Designing a minibinder for an Mth938-like protein

The target is an Mth938-like domain-containing protein from unclassified Kangiella.

Target sequence: MNSYDNSKIIINGVSYSEPIAINGEKIITNSAIPAIKDMSIKDLKSLGFSDYEVVLLGTGNTLEFPDWELVEEAQCLGTPLEIMNTGAACRTFAILAGEGRKVLAILQP

Starting binder sequence: SREEMRERALKRVLDYIDTLIEILRDNPEAVEKLRKIREIAIEKPHLIYWLMSVLRYLRDNYLDPEELERVISEFYDEISN

Modelled complex:
Amino acid sequence: MNSYDNSKIIINGVSYSEPIAINGEKIITNSAIPAIKDMSIKDLKSLGFSDYEVVLLGTGNTLEFPDWELVEEAQCLGTPLEIMNTGAACRTFAILAGEGRKVLAILQP
Amino acid sequence: SREEMRERALKRVLDYIDTLIEILRDNPEAVEKLRKIREIAIEKPHLIYWLMSVLRYLRDNYLDPEELERVISEFYDEISN
Repeated sequence: MNSYDNSKIIINGVSYSEPIAINGEKIITNSAIPAIKDMSIKDLKSLGFSDYEVVLLGTGNTLEFPDWELVEEAQCLGTPLEIMNTGAACRTFAILAGEGRKVLAILQP
Repeated sequence: SREEMRERALKRVLDYIDTLIEILRDNPEAVEKLRKIREIAIEKPHLIYWLMSVLRYLRDNYLDPEELERVISEFYDEISN
């Protein structure tokens, strides 16, 4: 069960206090995931974002805004970036992955 | 086509804004900021996917009106920088 509580991301009972990425198969913990304002298309490409139907960007406890250029570029490359707080991202990921859709969630604590 | 996709995104953005204006109709400062964001959506098509993503979140995540107002004000400030 994936959840978010007290700025910690909990995946199958394991707590993460640093940014992580998840897909339907694994947790990606060895990628450098920058702060929302510093994120670039290079960071998304390093996570293989274009292989997914959508990227959920969980921005932590509250909503933060990436640069508009990042969202525009991701859309133009064919994979929309959806911005939400991390709790919402965990819930949306569970729904989409449970439906068998190919989704990447990039989660800030 | 790219133009058709942007036109559909614009229609969604305008719908999200109109919904948020109704939710916040008793707060004229928030409504005025939303009307300005509406003008920006029409005038600056390069922002449309960014606007769509943020505004969809605000509409769909059942934030109370005080939290909505705060996030809208922060977003408006971000757009204005």

All structures and changes in binding described here are computer predictions, not laboratory measurements.

1. Problem: What happens when the binder takes Leu14 to Ile in helix 1 and Trp50 to Phe in helix 3? Solution: Binding is expected to stay about the same. Neither side chain at position 14 keeps a target contact. Phe50 gives up tryptophan's hydrogen bond to the target's Pro66 backbone, but still rests against target Trp68 and Val71 and adds Phe65 and Ile83. The added nonpolar contact may offset the lost bond. The starting design remains the reference, the best design so far.

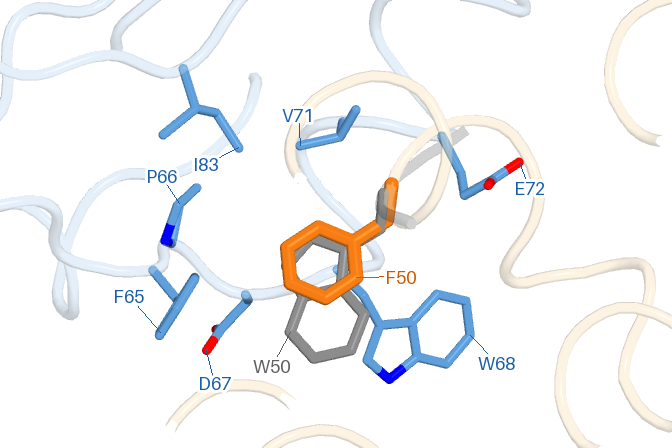
Trp50 to Phe near target Phe65, Trp68 and Val71, with the old side chain gray, the new one orange and target residues blue. Only one of the repeated predictions is pictured each time, with dashes for its possible hydrogen bonds; the text follows the consensus of the predictions, so the two can differ.

2. Problem: How does the binder fare with Leu47 to Gly and Tyr49 to Leu in helix 3, plus Phe75 to Asn and Glu78 to Asp in helix 4? Solution: This is expected to hurt badly, and no reliable complex emerges. In the reference, Leu47 covers target Trp68, Tyr49 meets target Gln75, and Phe75 and Glu78 lie against target Phe65. Glycine and asparagine plausibly strip nonpolar cover from the target's rings, though no single mutation can be blamed.

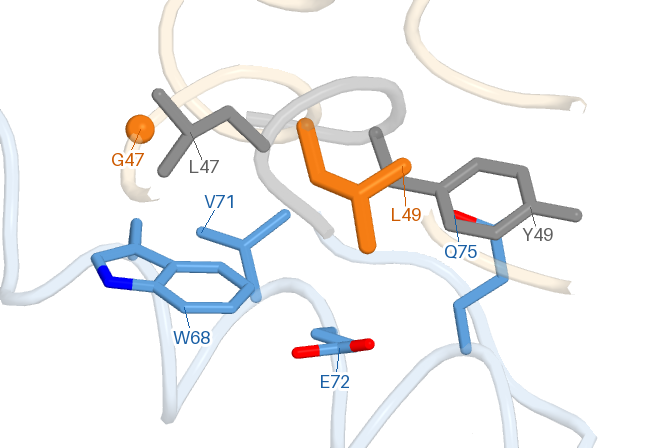
Tyr49 to Leu and Leu47 to Gly, with target Trp68, Val71, Glu72 and Gln75.

3. Problem: What follows from Trp50 to Tyr, joined in helix 4 by Arg70 to Lys, Phe75 to Ala and Glu78 to Gln? Solution: The variant is expected to hurt greatly. Tyr50 stays against target Trp68 and Val71, but Ala75 cannot reach target Phe65, and neutral Gln78 loses the salt bridge to target Lys37. Binder Ser53 also lets go of the target strand at Leu81 and Ile83, suggesting that helix 3 has shifted.

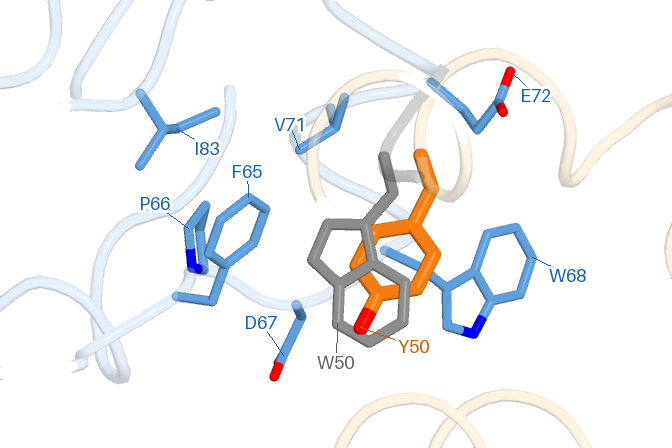
Trp50 to Tyr, with target Phe65, Pro66, Trp68 and Val71.

4. Problem: What if Trp50 to Tyr comes with Glu74 to Arg, Phe75 to Trp and Glu78 to Asp? Solution: A large loss of binding is expected. Arg74, in helix 4, gains a salt bridge to target Glu64, but Trp75 makes no lasting contact and the shorter Asp78 loses target Lys37. Binder Ser53 again leaves the strand. A bigger ring does not guarantee more contact.

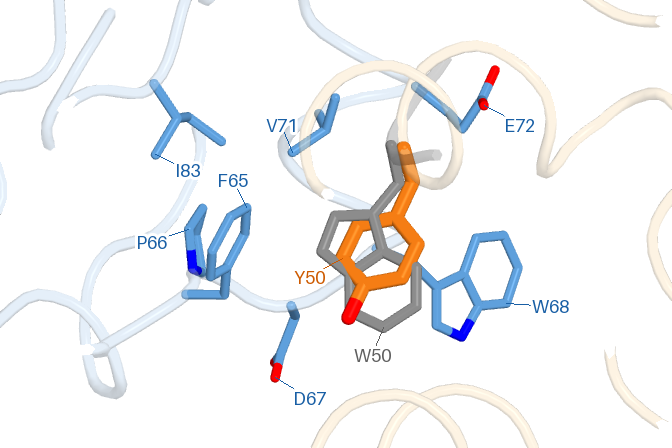
Trp50 to Tyr, with target Phe65, Trp68, Val71 and Glu72.

5. Problem: What is the effect of Arg2 to Trp in helix 1 together with Phe75 to Leu? Solution: The pair is expected to hurt severely. Position 2 only brushes target Cys76 either way. Leu75 merely grazes target Phe65, where phenylalanine sat firmly, and binder Glu78 slips off that ring too. Lost aromatic contact is the likelier cause, although it is not isolated.

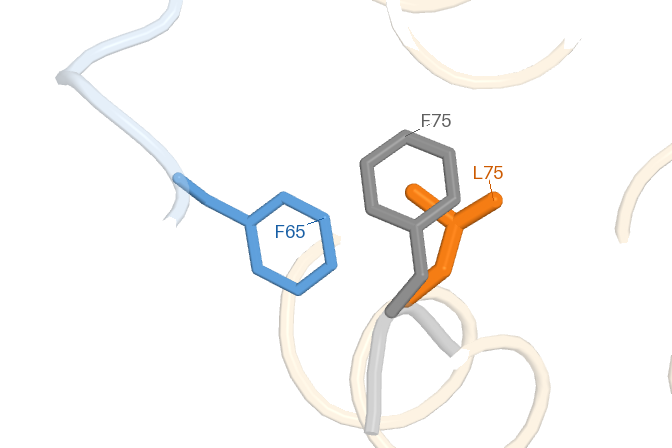
Phe75 to Leu beside target Phe65.

6. Problem: How do Arg2 to Lys, Arg56 to Lys, Glu74 to Gln and Phe75 to Met work together? Solution: They are expected to hurt. Lys56, in helix 3, preserves the salt bridge to target Glu82, Gln74 and Met75 both lie against target Phe65, and Lys2 gives up only a faint touch on target Cys76. The contacts do not explain the decline.

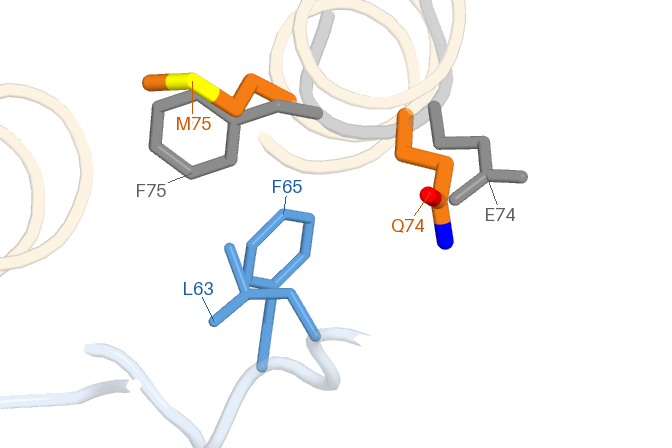
Glu74 to Gln and Phe75 to Met, with target Leu63 and Phe65.

7. Problem: What about Leu47 to Ile, Tyr49 to Phe, Arg56 to Pro and Glu74 to Gln? Solution: This set is expected to hurt binding. Ile47 keeps target Trp68, Phe49 extends to target Val71 and Glu72, and Gln74 bonds to the target's Leu63 backbone. However, Pro56 abandons target Glu82, and binder Ser53 loses its hydrogen bonds to the strand. Proline lacks a backbone NH and may distort helix 3.

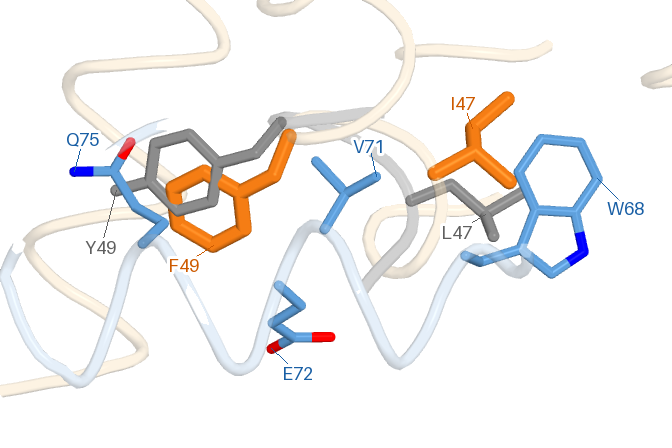
Tyr49 to Phe and Leu47 to Ile, with target Trp68, Val71, Glu72 and Gln75.

8. Problem: Where do Tyr49 to His, Trp50 to Phe, Arg56 to Lys and Glu74 to His lead? Solution: They are expected to hurt heavily, leaving the binder's placement uncertain. Phe50 was tolerated in variant 1, and Lys56 kept its salt bridge in variant 6. Suspicion therefore falls on the polar histidines, near target Gln75 and Phe65, or on the combination.

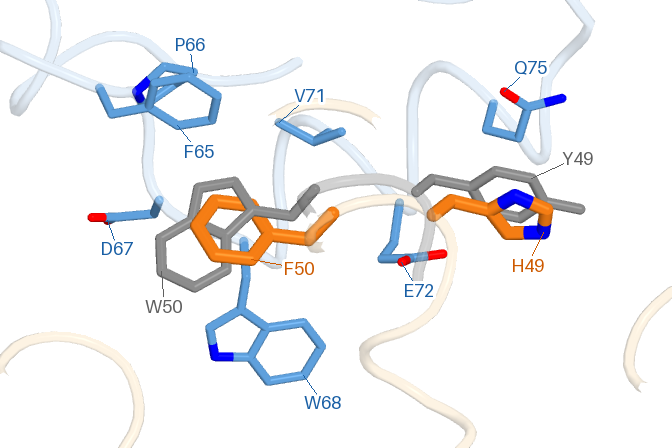
Trp50 to Phe and Tyr49 to His, with target Trp68, Val71 and Gln75.

9. Problem: What comes of Trp50 to His, Arg56 to His, Glu74 to Lys and Phe75 to Ala? Solution: The mutations are expected to hurt sharply, with no dependable binding arrangement. His50 offers target Trp68 and Val71 a smaller, more polar ring, mostly neutral His56 is a poor partner for target Glu82, and Ala75 offers target Phe65 little. Any of these could contribute.

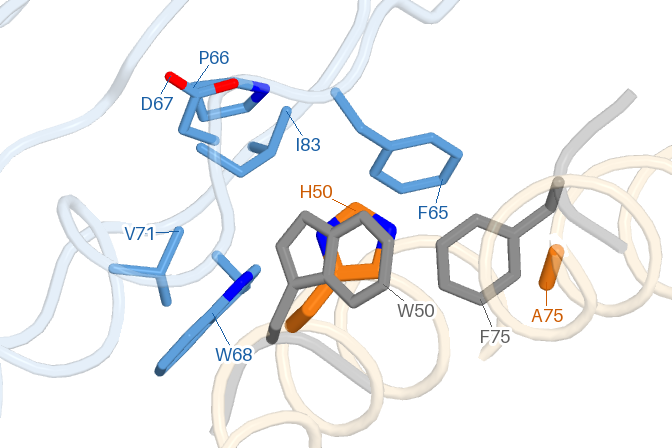
Trp50 to His and Phe75 to Ala, with target Phe65, Trp68 and Val71.

10. Problem: How does the binder respond to Tyr49 to Val, Trp50 to Phe, Ser53 to Ala and Glu74 to Arg? Solution: The combination is expected to help. Val49 touches target Val71 and Glu72 as well as Gln75, and Phe50 adds target Phe65 and Ile83. Ala53 forfeits serine's hydrogen bonds but stays against target Ile83, while Arg74 bonds to the target's Leu63 backbone. Binder Arg2 and Met5 also settle against the target's helix. Smaller, nonpolar side chains may allow a closer fit, but the credit is shared. This variant becomes the reference.

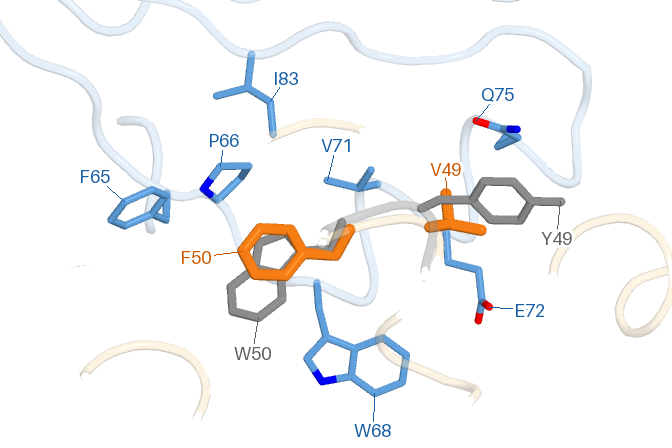
Trp50 to Phe and Tyr49 to Val, with target Phe65, Trp68, Val71 and Gln75.

11. Problem: On this reference, what do Arg6 to Thr, Phe50 to Val, Leu58 to Phe and Glu78 to Thr do? Solution: They are expected to hurt a great deal, and the complex cannot be modelled reliably. Threonine can form neither Arg6's salt bridge to target Glu72 nor Glu78's to target Lys37. Valine is probably too small for the nonpolar patch that Phe50 covers, while Phe58 adds bulk near target Leu63.

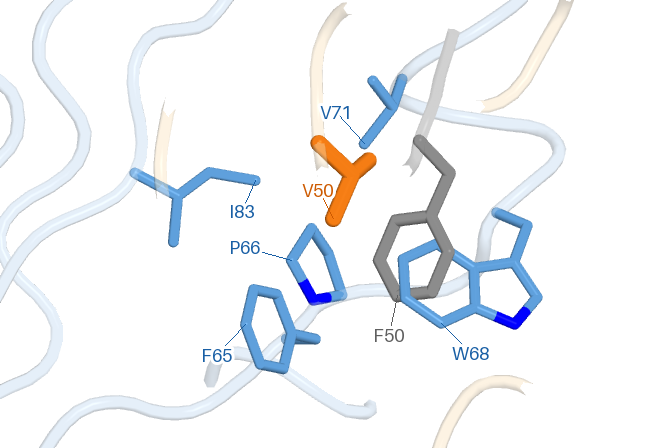
Phe50 to Val, with target Phe65, Trp68, Val71 and Ile83.

12. Problem: What results from Ala53 to Val and Arg56 to Lys, both in helix 3? Solution: These mutations are expected to help. Alanine touched only target Ile83, whereas Val53 also reaches Val71 and Glu82. Lys56 maintains the salt bridge to target Glu82, although binder Glu78 loses its own to target Lys37. Fuller packing between the target's helix and strand probably explains the gain, but valine is not tested alone. Both mutations carry into the new reference.

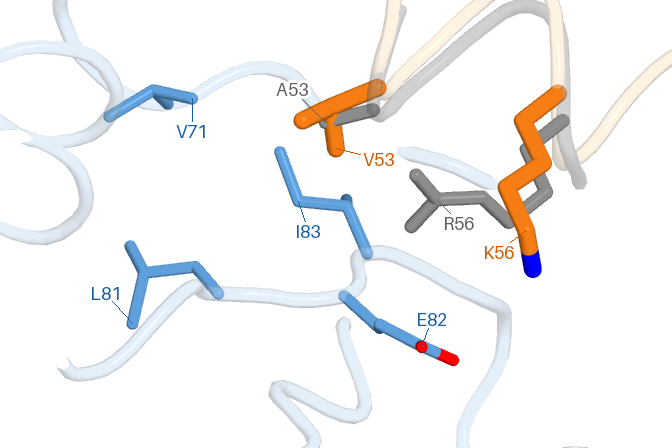
Ala53 to Val and Arg56 to Lys, with target Val71, Glu82 and Ile83.

13. Problem: How do Val49 to Thr and Tyr57 to His, also in helix 3, compare? Solution: Expect them to hurt substantially. Thr49 gains a hydrogen bond to target Glu72 but loses target Val71, and binder Arg2 and Met5 lose their packing against the target's helix. His57 still meets target Leu63 and Met84 but drops tyrosine's hydrogen bond to Asn85. The new polar contact apparently cannot repay these losses.

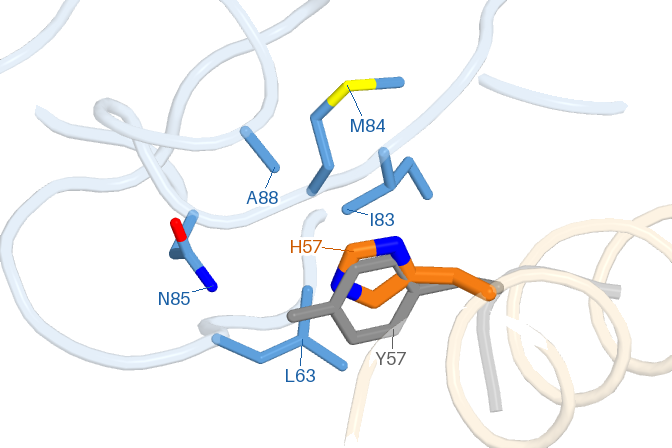
Tyr57 to His, with target Leu63, Met84 and Asn85.

14. Problem: What happens with Val53 to Asn, Val54 to Leu, Tyr57 to Asn and Phe75 to Trp? Solution: This is expected to hurt badly, and no convincing docked structure appears. Short polar amides replace the side chains covering target Ile83, Leu63 and Met84. Meanwhile, binder positions 54 and 75 both grow beside target Phe65 and may crowd it.

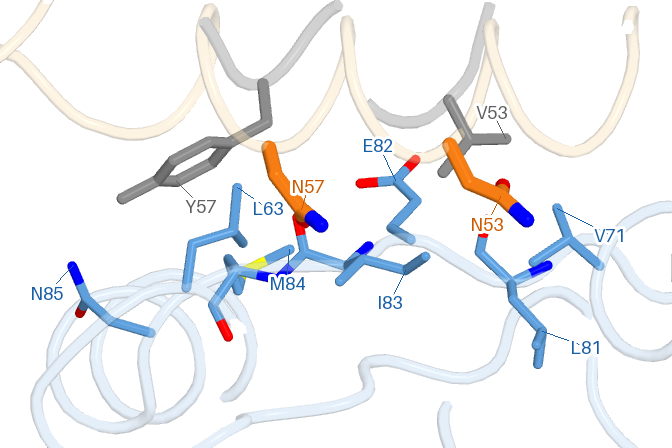
Tyr57 to Asn and Val53 to Asn laid onto the reference's pose, with target Leu63, Ile83 and Met84.

15. Problem: What do Leu47 to Met, Arg74 to Phe, Phe75 to Lys and Glu78 to Lys bring? Solution: They are expected to hurt greatly, and the binder's position becomes unclear. Phe74 cannot donate arginine's hydrogen bond to the target's Leu63 backbone. Lys75 puts a charge where a ring met target Phe65, and Lys78 might repel target Lys37. Their separate effects are unknown.

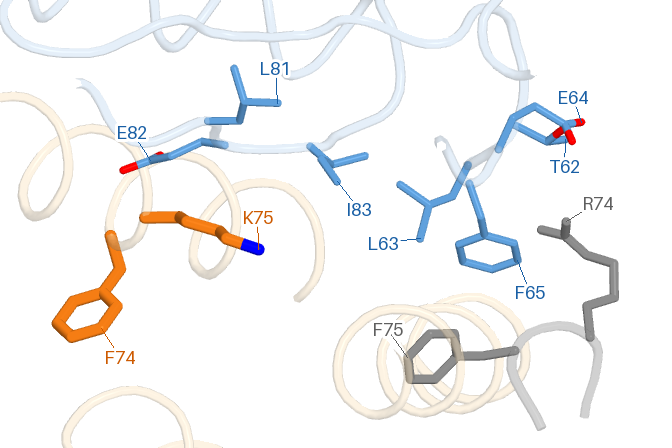
Arg74 to Phe and Phe75 to Lys laid onto the reference's pose, with target Leu63, Glu64 and Phe65.

16. Problem: What about Glu7 to Arg in helix 1 and Asn61 to Asp in helix 3? Solution: Little change in binding is expected. Position 7 has no lasting target contact before or after. Asn61 skims target Ala88, and Asp61 adds only glancing touches on Asn85 and Arg91, without a salt bridge. Both sites seem peripheral, and the reference stands.

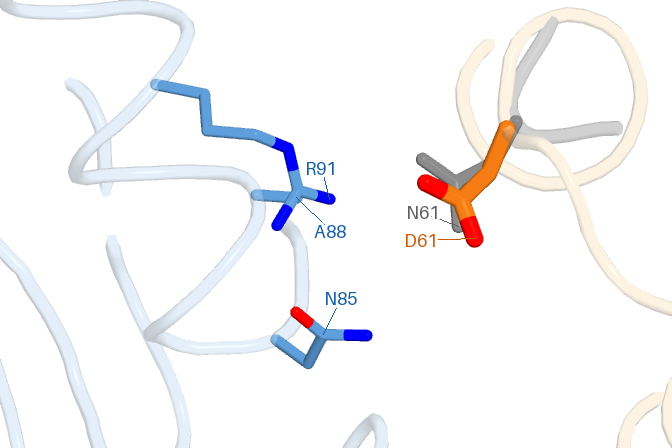
Asn61 to Asp, with target Asn85, Ala88 and Arg91.

17. Problem: What is the effect of Phe50 to Tyr with Tyr57 to Val? Solution: The pair is expected to hurt severely. Tyr50 keeps its nonpolar neighbors and bonds to the target's Pro66 backbone, but Val57 loses target Met84 and Asn85. Binder Val53 also leaves target Ile83, and Lys56 parts from target Glu82. The hold on the strand seems to loosen, and either mutation could be responsible.

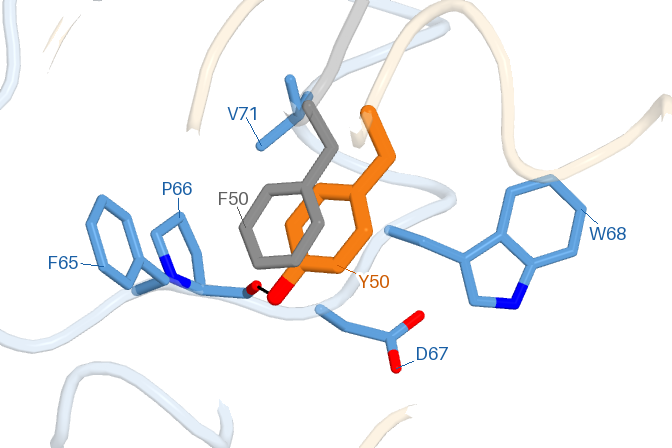
Phe50 to Tyr, with target Phe65, Pro66, Trp68 and Val71.

Variant 12 is the best overall, predicted to bind far better than the starting design and with a confidently modelled interface. It carries Tyr49 to Val, Trp50 to Phe, Ser53 to Val, Arg56 to Lys and Glu74 to Arg.

Final binder sequence: SREEMRERALKRVLDYIDTLIEILRDNPEAVEKLRKIREIAIEKPHLIVFLMVVLKYLRDNYLDPEELERVISRFYDEISN

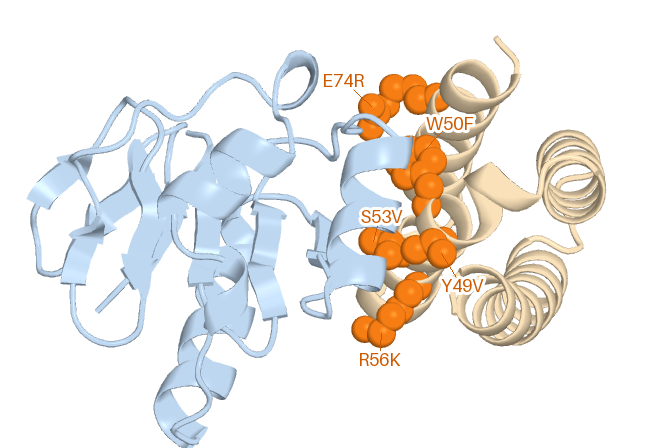
The final complex, with the target pale blue, the binder pale orange and side chains that differ from the start as orange spheres.

The predictions favor a nonpolar face on binder helix 3: Leu47 against target Trp68, compact valines at 49 and 53 around target Val71, and Phe50 across target Phe65, Trp68 and Val71. They also favor Val54 and Phe75 against target Phe65, and Tyr57 covering target Leu63 and Met84 while bonding to Asn85. Around this core, binder Arg2 and Arg6 pair with target Glu72, Lys56 pairs with target Glu82, and Arg74 bonds to the target's Leu63 backbone.

The predictions argue against polar replacements at binder positions 49 and 53, tyrosine, histidine or valine at 50, proline at 56, and any tested replacement of Tyr57 or Phe75. These warnings all come from combined mutations, so they mark risks rather than proven individual effects.